The target is arsenate reductase from Nocardioides, or possibly one domain of it. The site is a stretch of beta strands and adjoining loops, with a helix at its edge, and the binder is a nanobody of 114 residues.

Target sequence: MDQSASGDAPGTGLAWADVEACTLPTADRPLRVAEFDDLFTTSLRSIDQPSDTYAHLVLTGDIELAHRARRLVEAEMACCSFFTFTISEPQPGNVSLDIDVLPAHAGVLTGLLDHARAVLAAAS

Starting nanobody: QVQLVESGGGLVQAGGSLRLSCAASGSIFSYHILGWYRQAPGKQRELVAAINALGETDYADSVKGRFTLSRDNAKNTVYLQMNSLKPEDTAVYYCNVLRLASYWGQGTQVTVSS

Numbering runs sequentially along each chain, not by an antibody scheme, and every change is made in the binder. All structures and outcomes here are computed predictions, untested by experiment.

At the start, the binder's I33 in CDR1 rests against target T84, D100, V101 and L102. From CDR2, N52, E56 and D58 line the target loop running from L102 to H105. In CDR3, R99 meets the target's strands around D98 and D100, while L100 lies against target P50.

Is a candidate with T57N, D58R and L98A an improvement on the starting sequence? No, it is predicted to be a large step backward. Binder T57 and L98 only graze the target, whereas D58 sits against target P103 and A104 and hydrogen-bonds to the A104 backbone. The candidate has no reliable placement on the target. The charge reversal is a natural suspect, though three simultaneous changes cannot establish that.

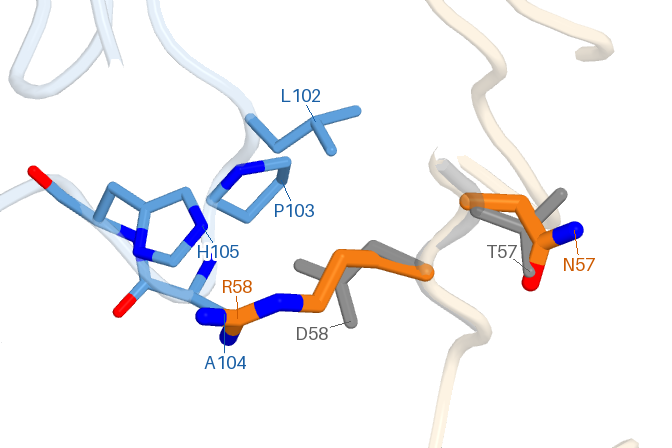
D58R and T57N beside target L102 to H105, with old side chains in gray, new ones in orange and target residues in blue. The close-ups each come from a single predicted structure, whose polar contacts are dashed; the text counts only contacts that most of the models share.

What does D58E do to binding? It impairs predicted binding. Glutamate keeps the charge and adds one methylene, yet the aspartate's hold on target P103 and A104 gives way to an uncertain arrangement. In this sequence, at least, reach seems to matter as well as charge.

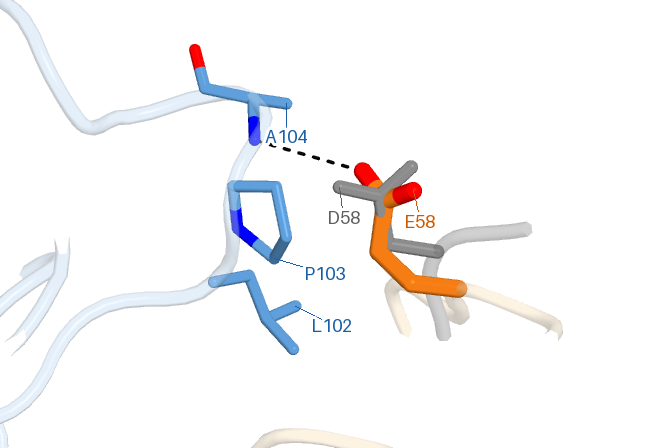
D58E with target L102, P103 and A104.

Would D58R alone improve, impair or maintain binding? It likely impairs it severely, and no dependable complex emerges. Aspartate can accept a hydrogen bond from the backbone of target A104, while arginine's side chain is a donor and much larger. That mismatch plausibly explains why this change suffices to do great damage.

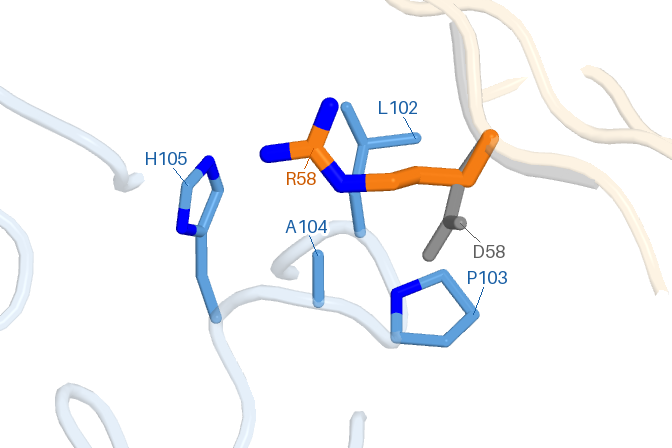
D58R beside the target loop from L102 to H105.

Is binding impaired by F29V, A53P and D58E together? Not at all; it is predicted to be enhanced, and this candidate becomes the parent sequence, on which further changes are made. In CDR2, P53 gains a contact with target T84 that alanine lacks, and E58 keeps the aspartate's contacts, including the hydrogen bond. Position 29 in CDR1 has no stable contact before or after. Proline may stiffen the loop so that glutamate, harmful alone, now fits, but the credit belongs to the combination.

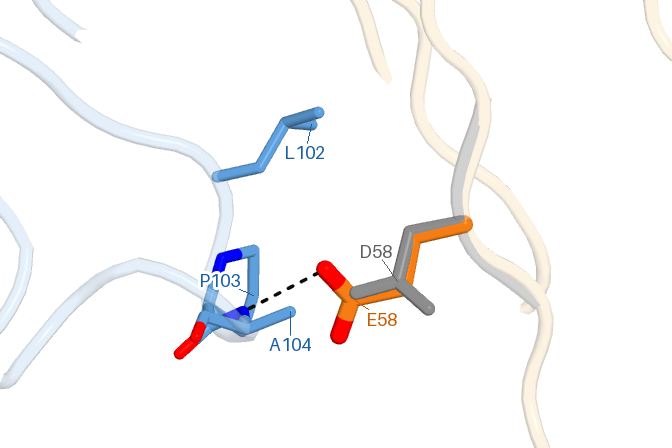
D58E shown against target L102, P103 and A104.

Do H32F, I33D and L98V improve on the parent sequence? No, the prediction is a major setback, with no trustworthy binding arrangement. Binder H32 and L98 have only glancing contacts, but I33 nestles among target T84, D100, V101 and L102. Aspartate there would put a negative charge beside both an acid and hydrophobic residues, a probable source of trouble.

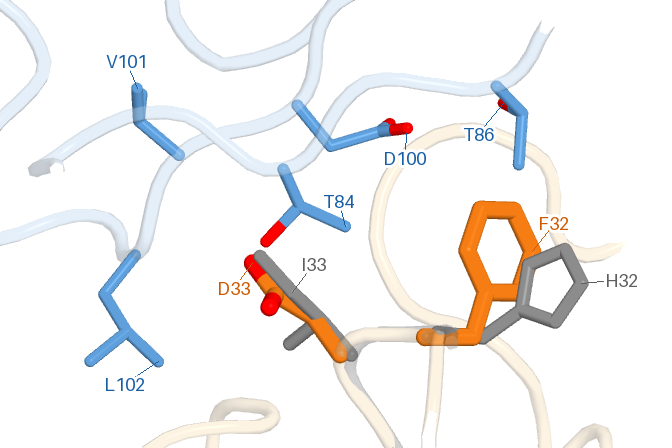
I33D and H32F with target T84, T86, D100, V101 and L102.

How do Y31M, I51L and N52V affect binding? They sharply impair it in the prediction, leaving the nanobody's position unresolved. Binder Y31 skims target T84 and T86, I51 skims L102, and N52 presses against that same leucine. Branched valine may distort CDR2 where asparagine fits, although its effect is not isolated.

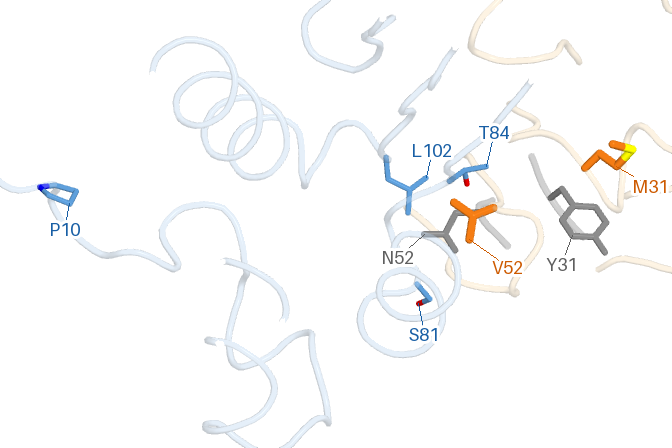
N52V and Y31M with target P10, S81, T84 and L102.

Should we expect Y31W, P53Y and E58K to help, hurt or make no difference? They likely hurt a great deal, and the candidate cannot be placed with confidence. Lysine cannot accept the hydrogen bond that E58 makes with target A104. The two large aromatics may also crowd the area around target T84, where the compact proline sits in the parent sequence.

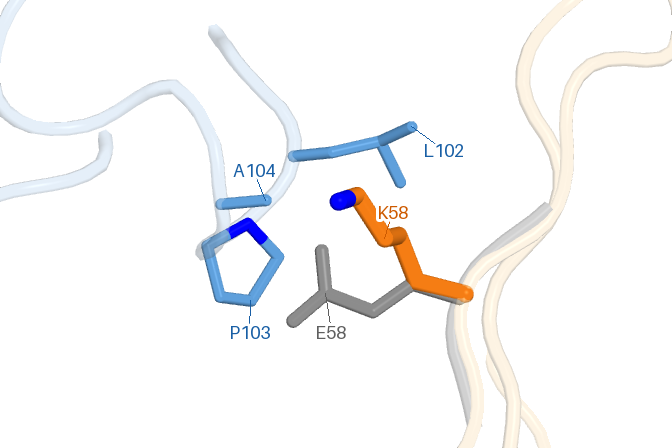
E58K beside target L102, P103 and A104.

Does binding suffer with A50V, P53I and L54E? Yes, it is predicted to suffer badly, with no clear docking position. These CDR2 residues ordinarily meet separate spots: A50 brushes target L102, P53 rests on T84, and L54 leans on C80 and S81. Extra bulk, a looser loop or the new charge could each be responsible.

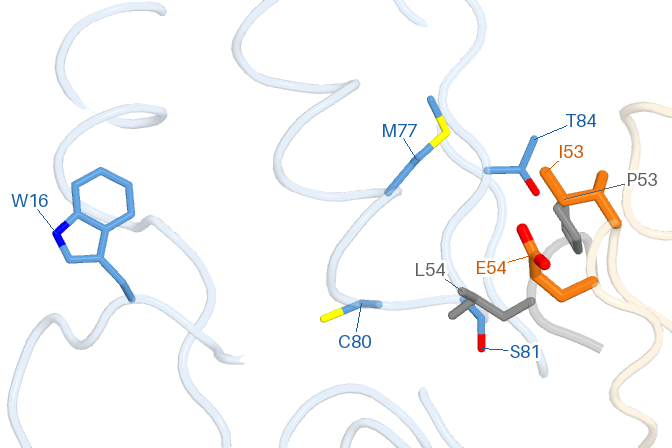
L54E and P53I with target W16, M77, C80, S81 and T84.

Is the Y31T candidate an improvement over the parent sequence? Yes, a predicted improvement, and it becomes the new parent sequence. Tyrosine and threonine at this CDR1 position both just graze target T84 and T86, so the contacts do not explain the gain.

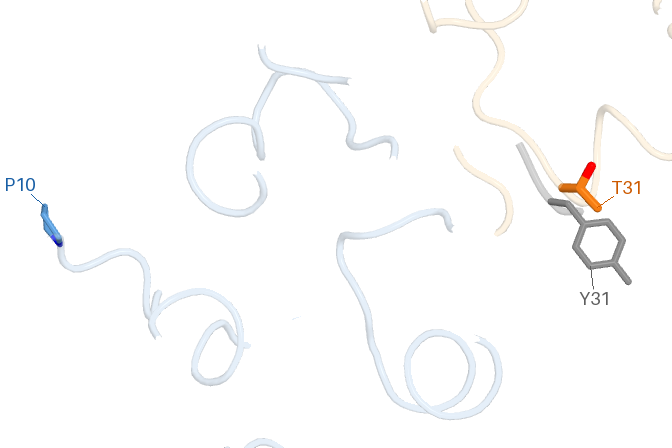
Y31T shown with target P10.

What does R99E do to the interaction? It greatly weakens predicted binding. Binder R99 lies against target Y54, hydrogen-bonds to T86 and forms salt bridges with D98 and D100. Glutamate would face those acids with a negative charge of its own, and repulsion is a reasonable explanation for the lack of a convincing complex.

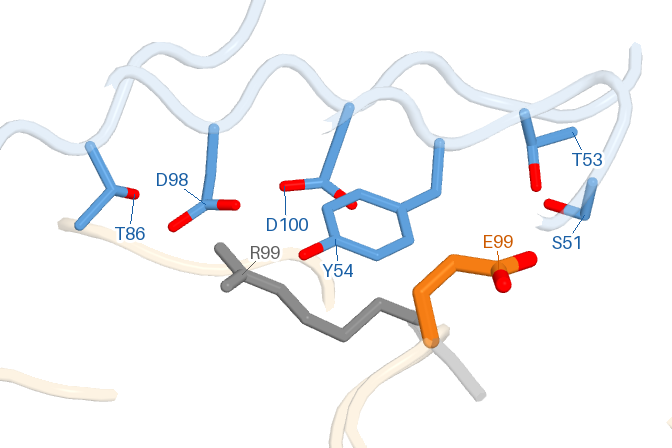
R99E among target Y54, T86, D98 and D100.

Will P53A, L54S and R99E strengthen, weaken or maintain binding? They likely weaken it drastically, and the placement is uncertain. The candidate gives up the proline against target T84 and a leucine that now only brushes target M77 and S81. Since R99E is so damaging alone, losing the salt bridges could account for the result without either CDR2 change.

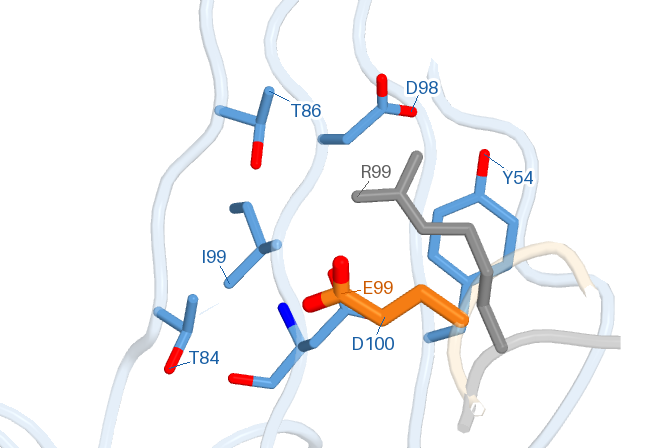
R99E with target Y54, T84, T86, D98, I99 and D100.

Is binding impaired by L98F? Yes, modelled binding is impaired. This CDR3 leucine lightly touches target V101 and P103, while phenylalanine settles firmly against target T53 and P103. However, the neighboring binder residue R99 loses its packing against target D100. The ring seems to gain its contacts at the expense of a more valuable one.

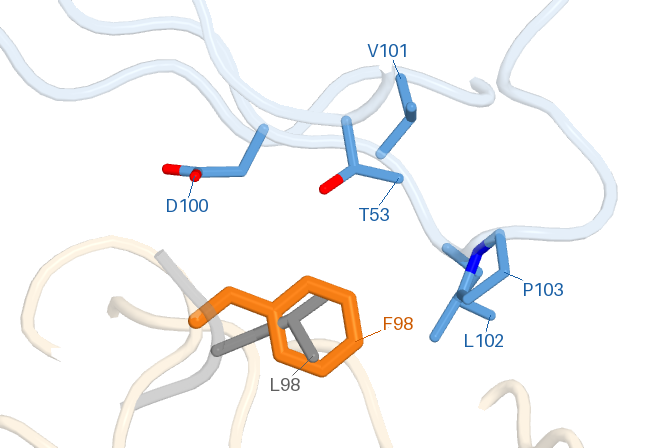
L98F with target T53 and D100 to P103.

Does a candidate carrying I33L, E56N and E58S outdo the parent sequence? No, it is predicted to fall far behind, with no reliable fit. Leucine alters the shape presented to target T84 and D100 to L102. Meanwhile, shorter neutral residues replace the glutamates that hydrogen-bond to target H105 and A104, and they may not reach those partners. The effects cannot be separated here.

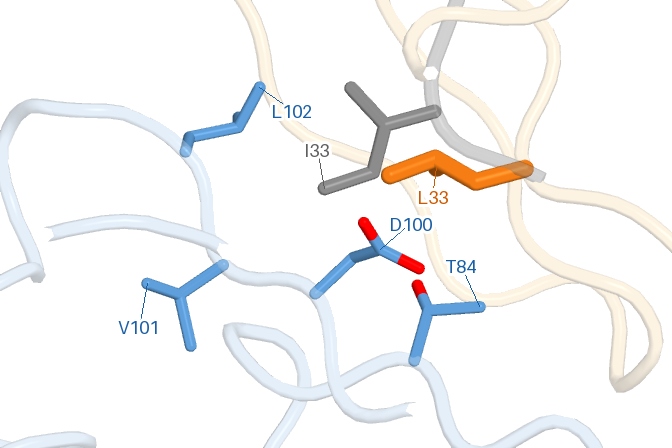
I33L among target T84, D100, V101 and L102.

What happens to binding with A50T, E58M and R99H? It drops steeply in the prediction, and the complex is poorly defined. Threonine adds bulk near target L102, and methionine lacks the carboxylate that meets target A104. Histidine, shorter than arginine and mostly neutral, is probably a poor partner for target D98 and D100.

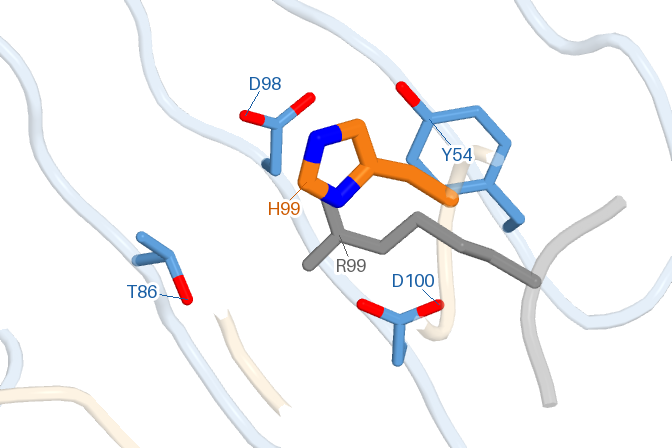
R99H with target Y54, T86, D98 and D100.

Would P53S improve, impair or preserve binding? It likely impairs it. Proline fits closely against target T84, whereas serine hardly reaches it. The ring's nonpolar surface, its restraint on the CDR2 backbone, or both, appear to be useful.

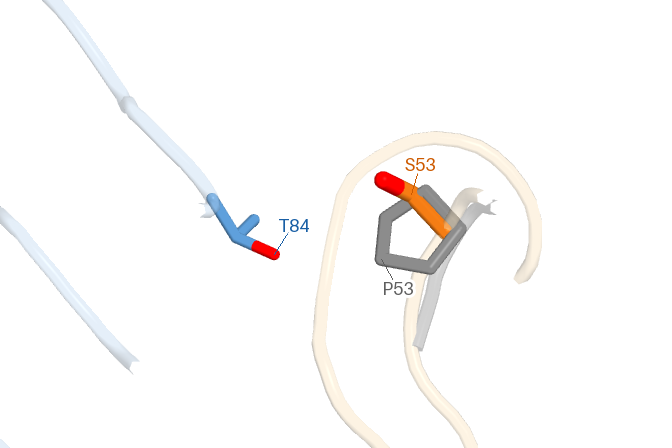
P53S beside target T84.

Is binding weakened by R99A? Yes, predicted binding is much weaker, and no credible placement remains. Alanine introduces no repulsion, but it removes the side chain that engages target Y54, T86, D98 and D100. This suggests that the arginine's own interactions matter, and that merely avoiding a negative charge is not enough.

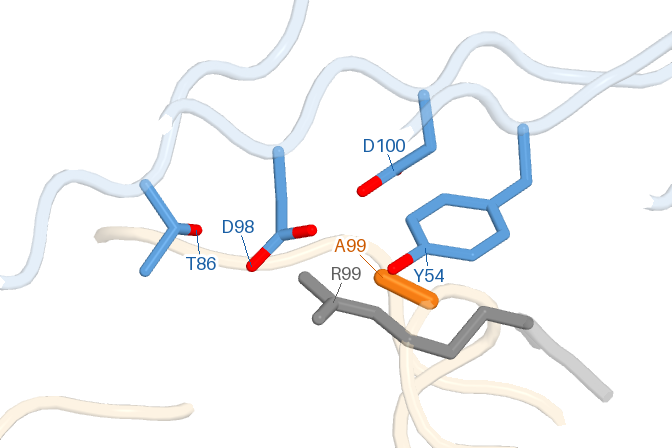
R99A with target Y54, T86, D98 and D100.

Are L34I, L54Q and L100Y an advance on the parent sequence? Yes, predicted binding improves, and all three are carried forward. Binder Q54 keeps light contact with target M77 and S81 and extends it to F83 and T84, while E58 gains packing against target L102. Binder position 34 has no steady contact either way, and Y100 gives up the leucine's contact with target P50. A subtle resettling of the loops may be at work, but no single change can claim the gain.

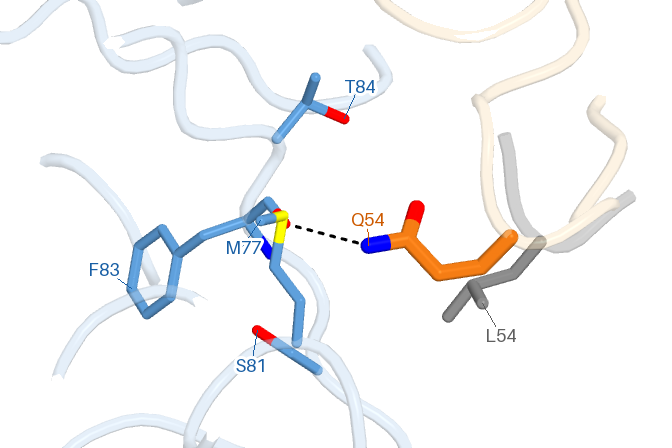
L54Q with target M77, S81, F83 and T84.

What does R99E do in this parent sequence? It severely impairs expected binding, leaving no well-defined complex. R99 still bridges to target D98 and D100 and hydrogen-bonds to T86, and the gains elsewhere apparently cannot offset placing an acid there.

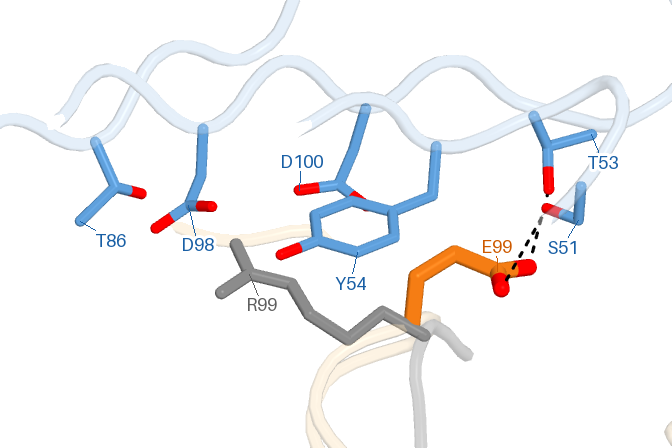
R99E with target S51, T53, Y54, T86, D98 and D100.

The best design overall carries F29V, Y31T, L34I, A53P, L54Q, D58E and L100Y. It is predicted to bind far better than the starting nanobody, and its interface is modelled with confidence.

Final sequence: QVQLVESGGGLVQAGGSLRLSCAASGSIVSTHIIGWYRQAPGKQRELVAAINPQGETEYADSVKGRFTLSRDNAKNTVYLQMNSLKPEDTAVYYCNVLRYASYWGQGTQVTVSS

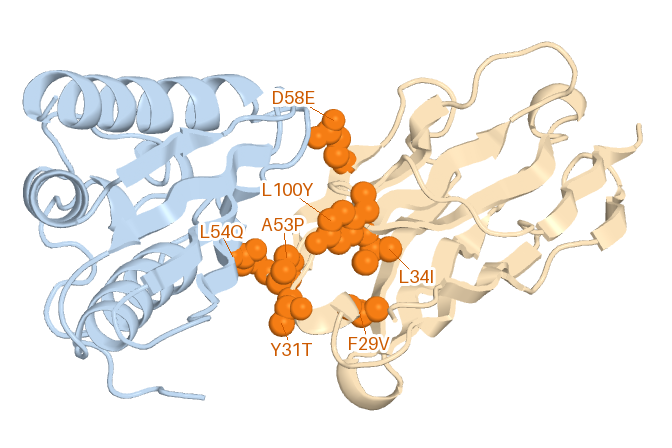
The whole final complex, with the target in pale blue, the binder in pale orange and side chains that differ from the start as orange spheres.

So what does this target want from a binder? The predictions favor arginine at binder position 99, facing target D98 and D100, and an acid at 58 to accept a hydrogen bond from the backbone of target A104. Aspartate serves in the starting sequence, while glutamate works when it arrives with V29 and P53. They also favor proline at 53 against target T84, and threonine over tyrosine at 31. Binder I33, N52 and E56 complete the interface around target L102, supplying a branched hydrophobic side chain, a small amide and a hydrogen-bond partner for target H105. The case for keeping those three is less direct, because they are changed only in groups.

The same predictions argue against removing or reversing the charge at binder position 99, placing a positive residue at 58, or putting phenylalanine at 98, where it seems to disturb the arginine. More tentatively, they discourage an acid at 33, where the target appears to prefer a nonpolar partner.